The starting design is an antibody Fv that sits, mostly by way of its heavy chain, against a DUF6894 domain-containing protein from Hyphomicrobiales. All structures and binding outcomes here are predicted by computation; none has been measured.

Target: MKRYYFDLYNGDGLVSDENGQLFESPEQARAEAIRILHDIARDEMPDRDLVKITLKMRDTGGTQVLEASLTLNAAWTA

Starting design: VH: QVQLQQSRAELARPGASVKMSCKASGYGSNSLFMQWVKQRPGQALEWIGYIIMAMNLVKNNQKFKDKATLTADKSSSTAYMQLSSLTSDDSAVYYCARGGSRRAYWGQGTTLTVSS VL: DIVLTQSPAILSVTPGDSVSLSCRASQSVDNKLHWYQQRSHESPRLLITYASELASGIPSRFSGNGSGTDFTLNINSVETEDFGMYFCQQTYSIPRTFGGGTKLEIK

Computed backbone of the complex, before any changes:
């Protein structure tokens, strides 16, 4: 079991994870990061033409070990 | 289409504790972000804190650090707030709200009355 | 804590009047300033987010402007359903804070 921390960048500035979560593998932690990102994007993307949401995963040493982002860019062409 | 249903009004004695709930339902009901707000009669809104359910992460207004405890159950899409060591100053309407987006969904409020 | 000062405290108007409500922050909140309406005995309702963006389902007679420390909510041609309290909120820093409110009442 290893502890990973998720930091969120969603247009409201940085939201730091001070607690972290325990996972049996880094693959499980990655899957959770992707799920969190999907949940956030569901709340944000329908309302904006330009959205970038980034989730950064840190290990206990403070090293960023994963970054996941979703970007929506919509523009009128007519 | 998120709906926030708050628990019923509470009547409590000074020194007691109460635990309120806020259940999210509808499309996107596993909302990332649930905040809690206090409003005493005739007064401005006070921000208590928020919980990011997806991350089980809490940020608190320092003013409420020893008063309010924020928790959540992701499987039921329910956020909780426990208020401890109640005094008459805790008598207020308490709202949950889904935040972090351009859309704001507010619960109907839970009225707490603390009287001896 | 960032203090939001709203003025005036009370605005007495006749339906059809156009009004502006002020919110001043004690330090810059960038564009992270939001406006809420609260009618008597109701939950707050988001009107304007990020200083100037109209919230979903809000009539176009509402508009907002400003950045940094000075923000304005405009209501063009006030309607009878517009009477009530108006609050600004900043989400730039923790704790998030609200202004003291402006009561919009019928003259």
């Amino acid at each position: 079991m290893k502890r990973y921390y998720f930091d969120l960048y969603n247009g409201d500035g940085l939201v730091s994870d001070e607690n972290g979560q325990l996972f049996e593998s880094p693959e499980q932690a990655r899957a959770e990061a992707i799920r969190i990102l999907h949940d956030i994007a569901r709340d944000e993307m329908p309302d904006r033409d330009l959205v970038k949401i980034t989730l950064k995963m840190r290990d206990t040493g403070g090293t960023q070990v994963l970054e996941a982002s979703l970007t929506l860019n919509a523009a009128w062409t007519a | 289409q998120v709906q926030l249903q708050q628990s019923r009004a509470e009547l409590a004695r000074p020194g007691a504790s109460v635990k309120m709930s806020c259940k999210a339902s509808g499309y996107g009901s596993n909302s990332l972000f649930m905040q809690w707000v206090k409003q005493r009669p005739g007064q401005a809104l006070e921000w208590i804190g928020y919980i990011i359910m997806a991350m089980n992460l809490v940020k608190n207004n320092q003013k409420f650090k020893d008063k309010a405890t924020l928790t959540a159950d992701k499987s039921s899409s329910t956020a909780y707030m426990q208020l401890s060591s109640l005094t008459s100053d805790d008598s207020a309407v308490y709202y949950c709200a889904r935040g972090g987006s351009r859309r704001a969904y507010w619960g109907q409020g839970t009225t707490l009355t603390v009287s001896s | 804590d960032i203090v939001l000062t709203q003025s005036p405290a009370i605005l007495s108007v006749t339906p059809g009047d156009s009004v502006s409500l002020s919110c001043r922050a004690s330090q810059s909140v960038d564009n992270k300033l939001h406006w809420y309406q609260q009618r008597s005995h109701e939950s707050p309702r988001l009107l304007i987010t990020y200083a100037s963006e109209l919230a979903s389902g809000i009539p176009s007679r509402f508009s907002g402007n400003g950045s940094g420390t000075d923000f304005t909510l405009n209501i063009n041609s006030v309607e009878t359903e517009d009477f009530g309290m108006y609050f600004c909120q900043q989400t730039y820093s923790i704790p998030r804070t609200f202004g003291g409110g402006t009561k919009l009442e019928i003259k």

Numbering runs sequentially along each chain and follows no antibody scheme. In CDR-H1, heavy N30 hydrogen-bonds to D39 and R42 on a target helix, and heavy L32 rests against target I40. In CDR-H2, heavy A54 and M55 cover target I36, with M55 also reaching target F6. Heavy I52, L57 and K59 meet the target loop from V15 to E18. CDR-H3 forms salt bridges from heavy R98 to target D43 and from heavy R103 to target D47, while light K32 hydrogen-bonds to the backbone of target G11.

Each variant is built on and compared with the incumbent, the best design so far.

## Variant 1: heavy S31G

Heavy S31G makes the design more likely to bind, by the model, and becomes the incumbent. The serine only grazes target D43, whereas the glycine hydrogen-bonds to it through the backbone, as heavy L32 now does too. Removing the side chain probably lets CDR-H1 settle closer to the helix.

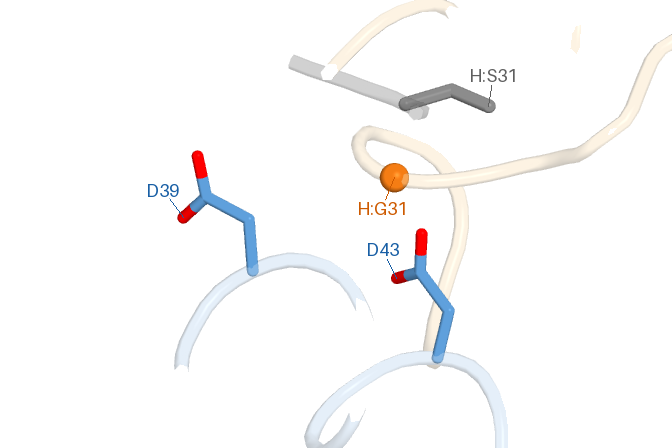
Heavy S31G near target D39 and D43, with the old side chain in gray, the new one in orange and target residues in blue. The close-ups each come from a single predicted structure, whose polar contacts are dashed; the text follows the consensus of the predictions, so the two can differ.

## Variant 2: heavy G28K/L57Y

With heavy G28K/L57Y, the design is expected to be a far weaker binder, and the incumbent stays. Previously, heavy G28 brushes target R42 and D43, and heavy L57 in CDR-H2 lies against target D17. The variant cannot be placed reliably on the target, so there are no new contacts to interpret.

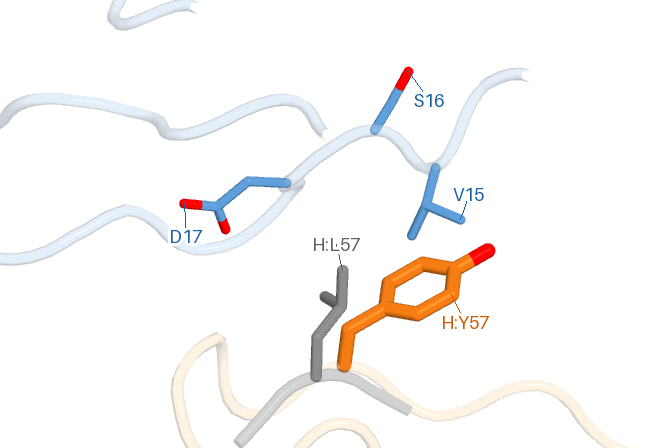
Heavy L57Y, shown with target V15, S16 and D17.

## Variant 3: heavy G28E/L57Y

Heavy G28E/L57Y is far less likely to bind, by the model, and is discarded. Again no dependable binding arrangement emerges. Opposite charges at heavy 28 fare alike, which suggests trouble in what the variants share: the loss of a flexible glycine, or a bulky tyrosine beside target D17. Neither is tested alone.

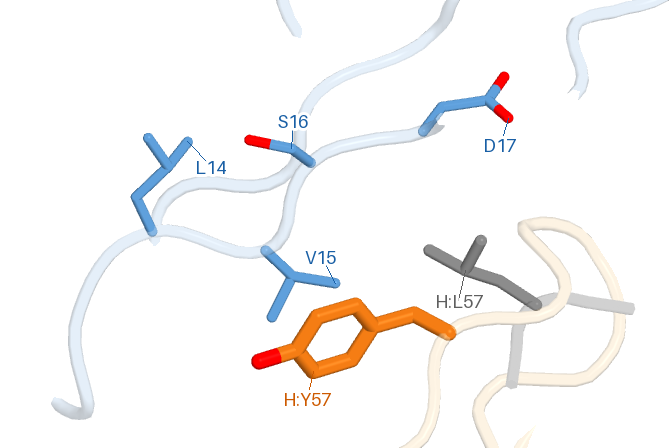
Heavy L57Y beside the target stretch from L14 to D17.

## Variant 4: heavy N30R/L32G

Heavy N30R/L32G is expected to give a stronger binder, and both mutations carry forward. Position 30 trades a hydrogen bond to target R42 for a backbone bond to target D43. Position 32 keeps its backbone bond to D43 while giving up the leucine's contact with it. Framework residue heavy K74 also no longer sits near the like charge of target R35. A closer backbone fit may be the benefit, though the credit cannot be divided.

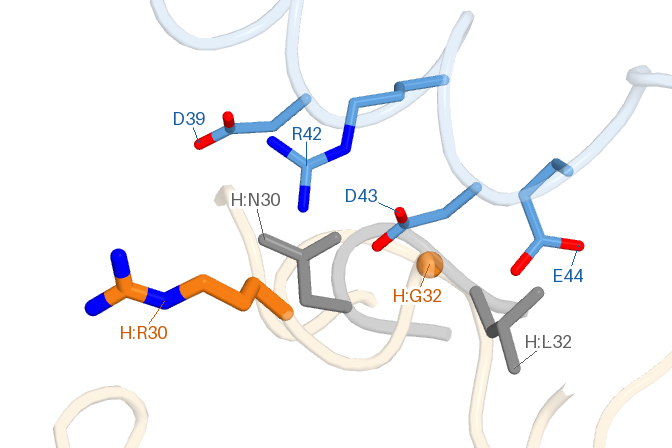
Heavy N30R/L32G with target D39, R42, D43 and E44.

## Variant 5: heavy Y27V/S29F/G100K

The combination heavy Y27V/S29F/G100K is more likely to bind, by the model, and takes over as incumbent. In CDR-H3, heavy K100 forms a salt bridge with target E44, which the glycine hardly reached. In CDR-H1, heavy V27 gives up the tyrosine's contact with target R42, and heavy F29 loses the serine's faint touch on target D43.

Heavy R30 now leans on target D39, but the backbone bonds from heavy R30 and G32 to D43 disappear, as does the contact between heavy M55 and target I40. The salt bridge is a plausible gain on this acidic surface, although the three mutations are judged together.

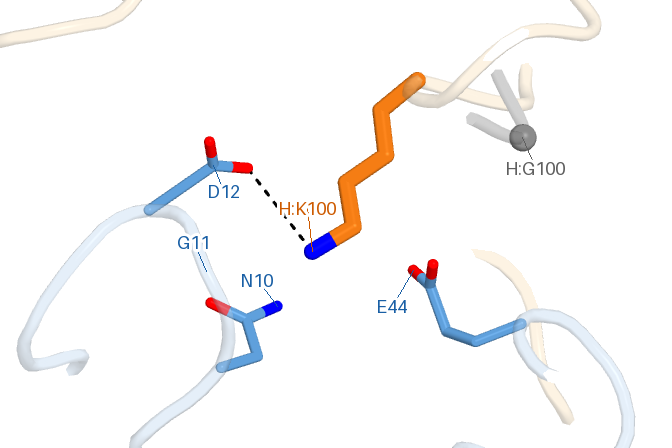
Heavy G100K among target N10, G11, D12 and E44.

## Variant 6: heavy G31S

The reversion heavy G31S is expected to be a weaker binder, so glycine stays. In this incumbent the glycine only skims target D39, I40 and D43, while serine makes a hydrogen bond to D43. The contacts alone therefore do not explain the loss. Glycine may allow a loop shape or close approach worth more than that bond.

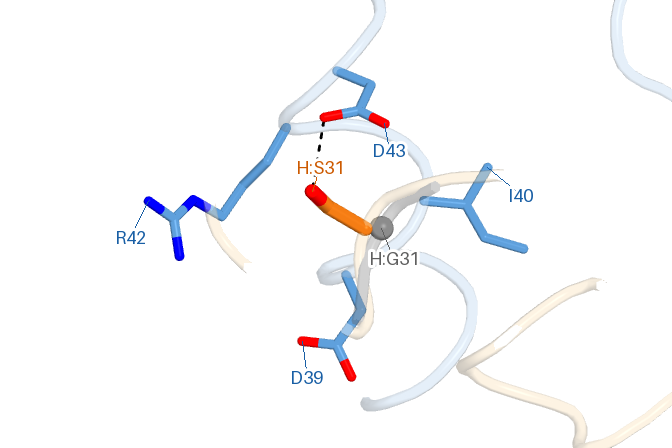
Heavy G31S next to target D39, I40, R42 and D43.

## Variant 7: heavy L57K

By the model, heavy L57K leaves the design far less likely to bind, and it is dropped. Lysine keeps the leucine's contact with target D17 and adds a salt bridge. However, heavy K59 loses its bond to the target S16 backbone and its salt bridge with target E18, and light K32 comes away from target D12. The new charge pair seems to unsettle the surrounding interface, where a compact nonpolar residue may fit better.

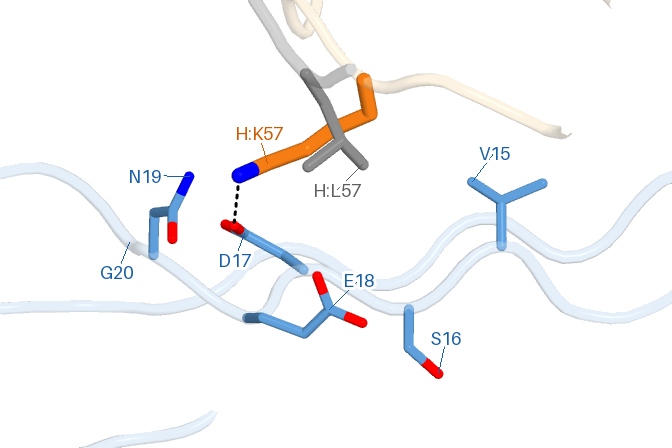
Heavy L57K alongside the target segment from V15 to G20.

## Variant 8: heavy A54Y

Heavy A54Y is expected to be a much weaker binder and is not kept. The CDR-H2 alanine nestles against target I36 and I40. Tyrosine contacts target F6 and I36 and hydrogen-bonds with the F6 backbone and target Q21, but the whole binder shifts. Heavy M55 moves from target F6 and I36 to V15 and S16, and heavy F33 leaves target L8. The ring appears to displace the methionine from its hydrophobic site.

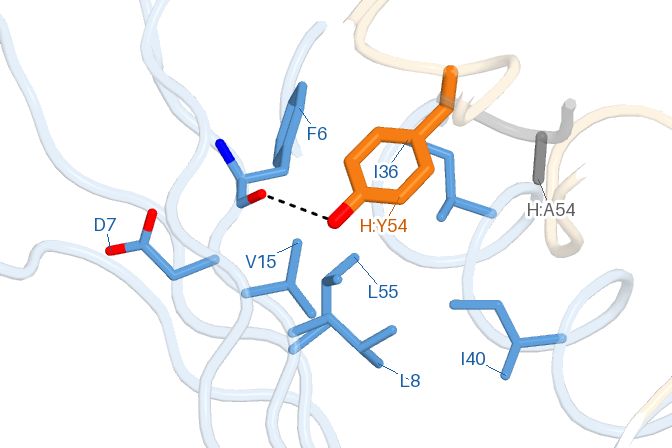
Heavy A54Y with target F6, D7, L8, V15, I36, I40 and L55.

## Variant 9: heavy R30N

After heavy R30N, the design is about as likely to bind as before, by the model, and the incumbent keeps its arginine. Both side chains rest against target D39. Arginine also forms a salt bridge there but lies near positively charged target R35, so attraction and repulsion may roughly cancel.

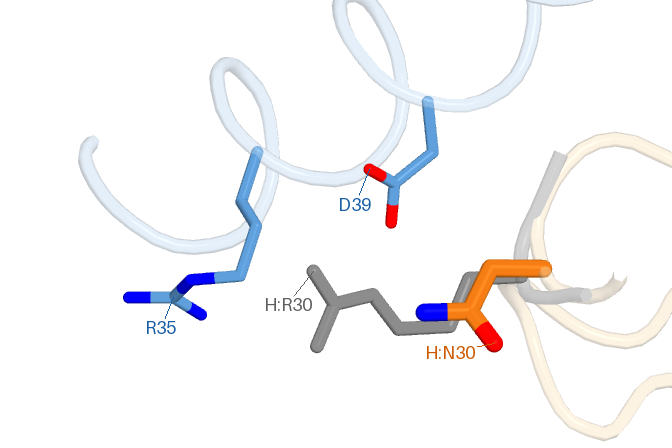
Heavy R30N near target R35 and D39.

## Variant 10: heavy G99P/R103E

A stronger binder is expected from heavy G99P/R103E, which becomes the incumbent. Heavy P99 just reaches target E44, where the glycine had no consistent contact, and heavy E103 abandons the arginine's contact with target D47. Elsewhere, heavy M55 reaches target L55 while heavy F33 leaves target L8. These contacts offer little explanation. Proline may stiffen CDR-H3 usefully, but neither mutation is isolated.

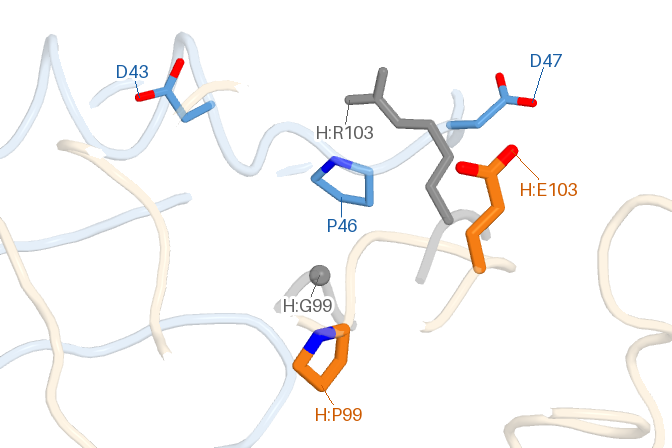
Heavy G99P/R103E with target D43, P46 and D47.

## Variant 11: light S93Q

Light S93Q is expected to be neither a stronger nor a weaker binder, and it is not adopted. Neither serine nor glutamine at this CDR-L3 position engages the target consistently, which fits the outcome. Heavy R30 regains its backbone bond to target D43, without evident benefit.

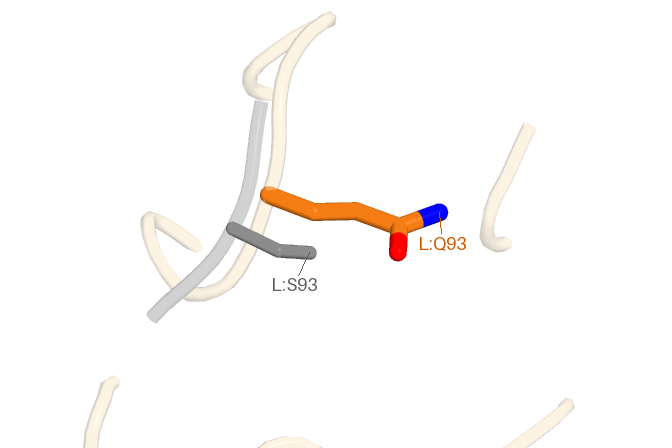
Light S93Q, with no target residue close enough to draw.

## Variant 12: heavy R30L/G32Y

The pair heavy R30L/G32Y is much less likely to bind, by the model, so the incumbent stands. Leucine loses the arginine's contact with target D39. Where heavy G32 only brushed target D43 and E44, tyrosine presses against D43 and hydrogen-bonds to target R42.

Heavy R98 gains a salt bridge with D43, but heavy G31 loses its backbone bond to that residue. Heavy M55 trades target L55 for I40, and heavy K59 leaves target V15. The ring may prop CDR-H1 away from the helix, though the leucine could share the blame.

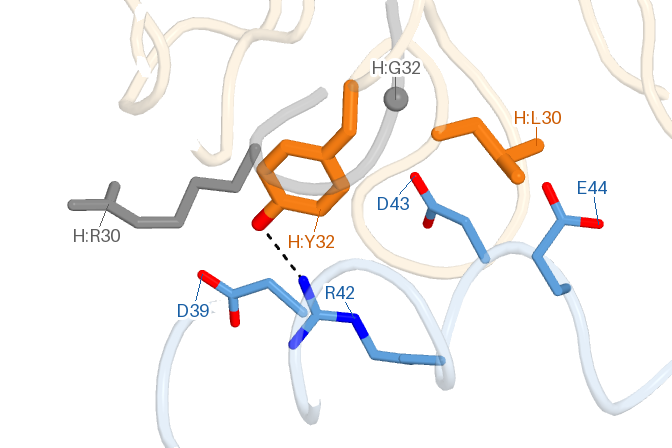
Heavy R30L/G32Y facing target D39, R42, D43 and E44.

## Variant 13: heavy G32R

Heavy G32R is expected to make a far weaker binder and is set aside. Unlike the glycine, arginine lies against target D43 and bonds to it through the backbone, but it brings positive charge near target R42. Heavy R98 exchanges its bond to the D43 backbone and its salt bridge with target E44 for a salt bridge with D43. Heavy S101 meets target D47, and heavy M55 leaves target L55. Since the variant with uncharged tyrosine also suffers, bulk probably matters as well as charge.

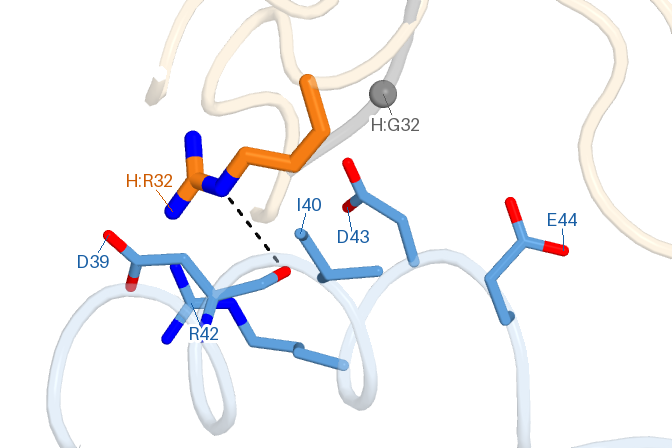
Heavy G32R with target D39, I40, R42, D43 and E44.

## Variant 14: heavy M53A

With heavy M53A, the design is more likely to bind, by the model, and this becomes the incumbent. Neither residue at this CDR-H2 position has a lasting target contact, so the effect is presumably indirect. Heavy F33 now meets target V15 and E44, and heavy R30 makes its backbone bond to target D43. Heavy I52 and K59 release V15, and heavy M55 releases target L55. Trimming the methionine may give the neighboring loops room to reseat.

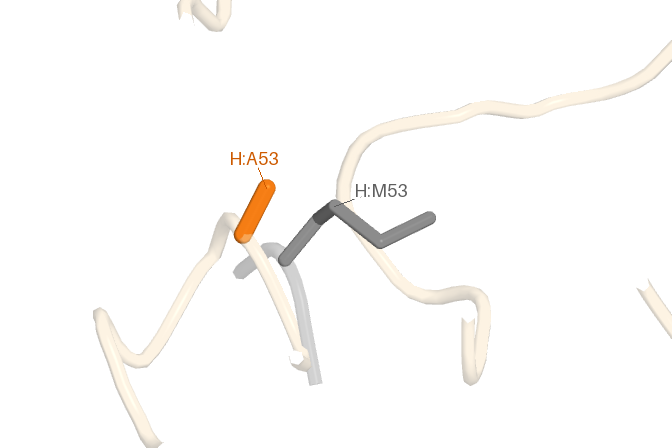
Heavy M53A, with no target residue near enough to be shown.

## Variant 15: heavy F29V

Heavy F29V is expected to be a weaker binder, and phenylalanine is retained. Both residues only graze target D43, yet with valine heavy F33 loses target E44 and heavy K59 loses a hydrogen bond to target S16. Heavy position 29 often anchors CDR-H1 within an antibody, so the larger ring may be supporting the loop.

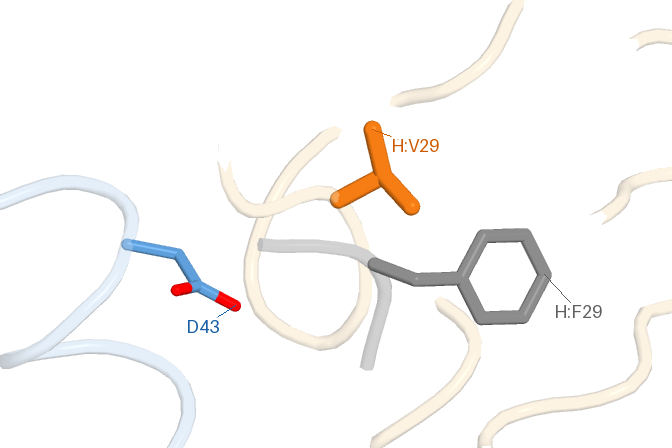
Heavy F29V beside target D43.

## Variant 16: heavy G31S/P99V

The model makes heavy G31S/P99V far less likely to bind, and neither mutation is kept. In place of glycine's backbone bond to target D43, serine hydrogen-bonds to D43 and the target D39 backbone, and touches D39 and target I40. Valine loses the proline's light contact with target E44.

Although heavy S101 gains a hydrogen bond to target D47, heavy R30 lets go of D39 and D43, and heavy F33 of E44. Serine again seems to suit the loop poorly, and losing proline may add to the cost.

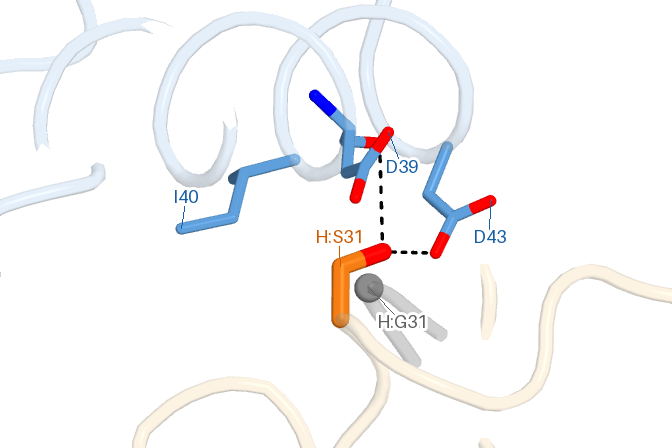
Heavy G31S against target D39, I40 and D43.

## Variant 17: heavy G32L/A54L, light Y50K

Heavy G32L/A54L with light Y50K is expected to be a far weaker binder, leaving the incumbent in place. Beforehand, heavy G32 skims target D43 and E44, heavy A54 touches target D39, and light Y50 in CDR-L2 hydrogen-bonds to target D12. The variant has no trustworthy placement on the target. Crowding at heavy 32 and 54 would fit earlier results, but removing the tyrosine could also contribute.

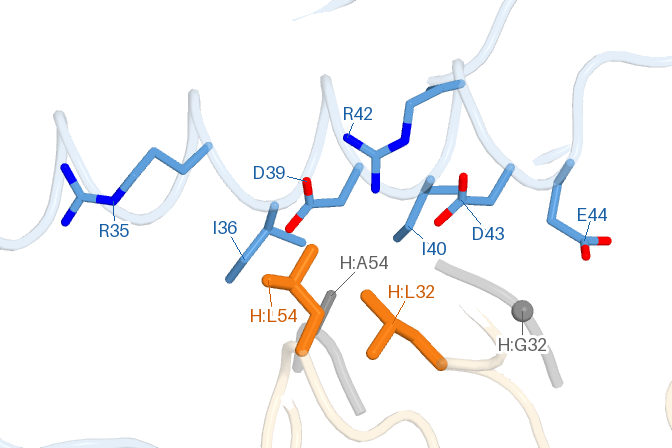
Heavy G32L/A54L laid onto the earlier design's pose, with target R35, I36, D39, I40, R42, D43 and E44.

## What the target wants

The best design overall is variant 14, carrying heavy Y27V/S29F/N30R/S31G/L32G/M53A/G99P/G100K/R103E and an unchanged light chain. Its interface is confidently predicted, and it is expected to be a far stronger binder than the starting design.

Final design: VH: QVQLQQSRAELARPGASVKMSCKASGVGFRGGFMQWVKQRPGQALEWIGYIIAAMNLVKNNQKFKDKATLTADKSSSTAYMQLSSLTSDDSAVYYCARPKSREAYWGQGTTLTVSS VL: DIVLTQSPAILSVTPGDSVSLSCRASQSVDNKLHWYQQRSHESPRLLITYASELASGIPSRFSGNGSGTDFTLNINSVETEDFGMYFCQQTYSIPRTFGGGTKLEIK

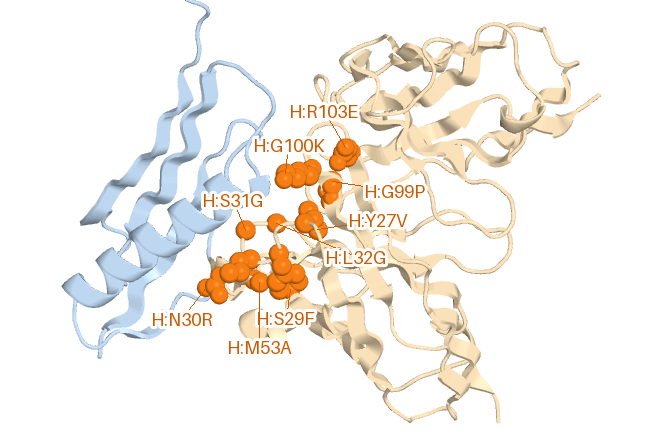
The final complex, with the target in pale blue, the binder in pale orange and side chains that differ from the start as orange spheres.

Along the target helix, the predictions favor a close backbone fit. Heavy R30 and G31 bond to target D43 through their backbones, and glycine is preferred at heavy 31 and 32. Heavy R30 also pairs with target D39, though asparagine does about as well where tested. Heavy R98 supplies positive charge for target E44 and bonds to the D43 backbone.

For the hydrophobic patch of target F6, L8, I36 and I40, the predictions favor flexible, nonpolar heavy M55 with a small alanine beside it at 54. Aromatic heavy F33 spans target L8, V15 and E44. On the target loop, nonpolar heavy L57 covers V15 and D17, heavy K59 hydrogen-bonds to S16, and light K32 and Y50 meet D12. Behind these contacts, phenylalanine at heavy 29 and alanine at heavy 53 are favored, probably for shaping the loops.

The predictions argue against serine at heavy 31, bulk at heavy 32 or 54, and lysine at heavy 57, with tyrosine at 57 also suspect. Above all, they disfavor a new hydrogen bond or salt bridge that pushes neighboring residues off the target.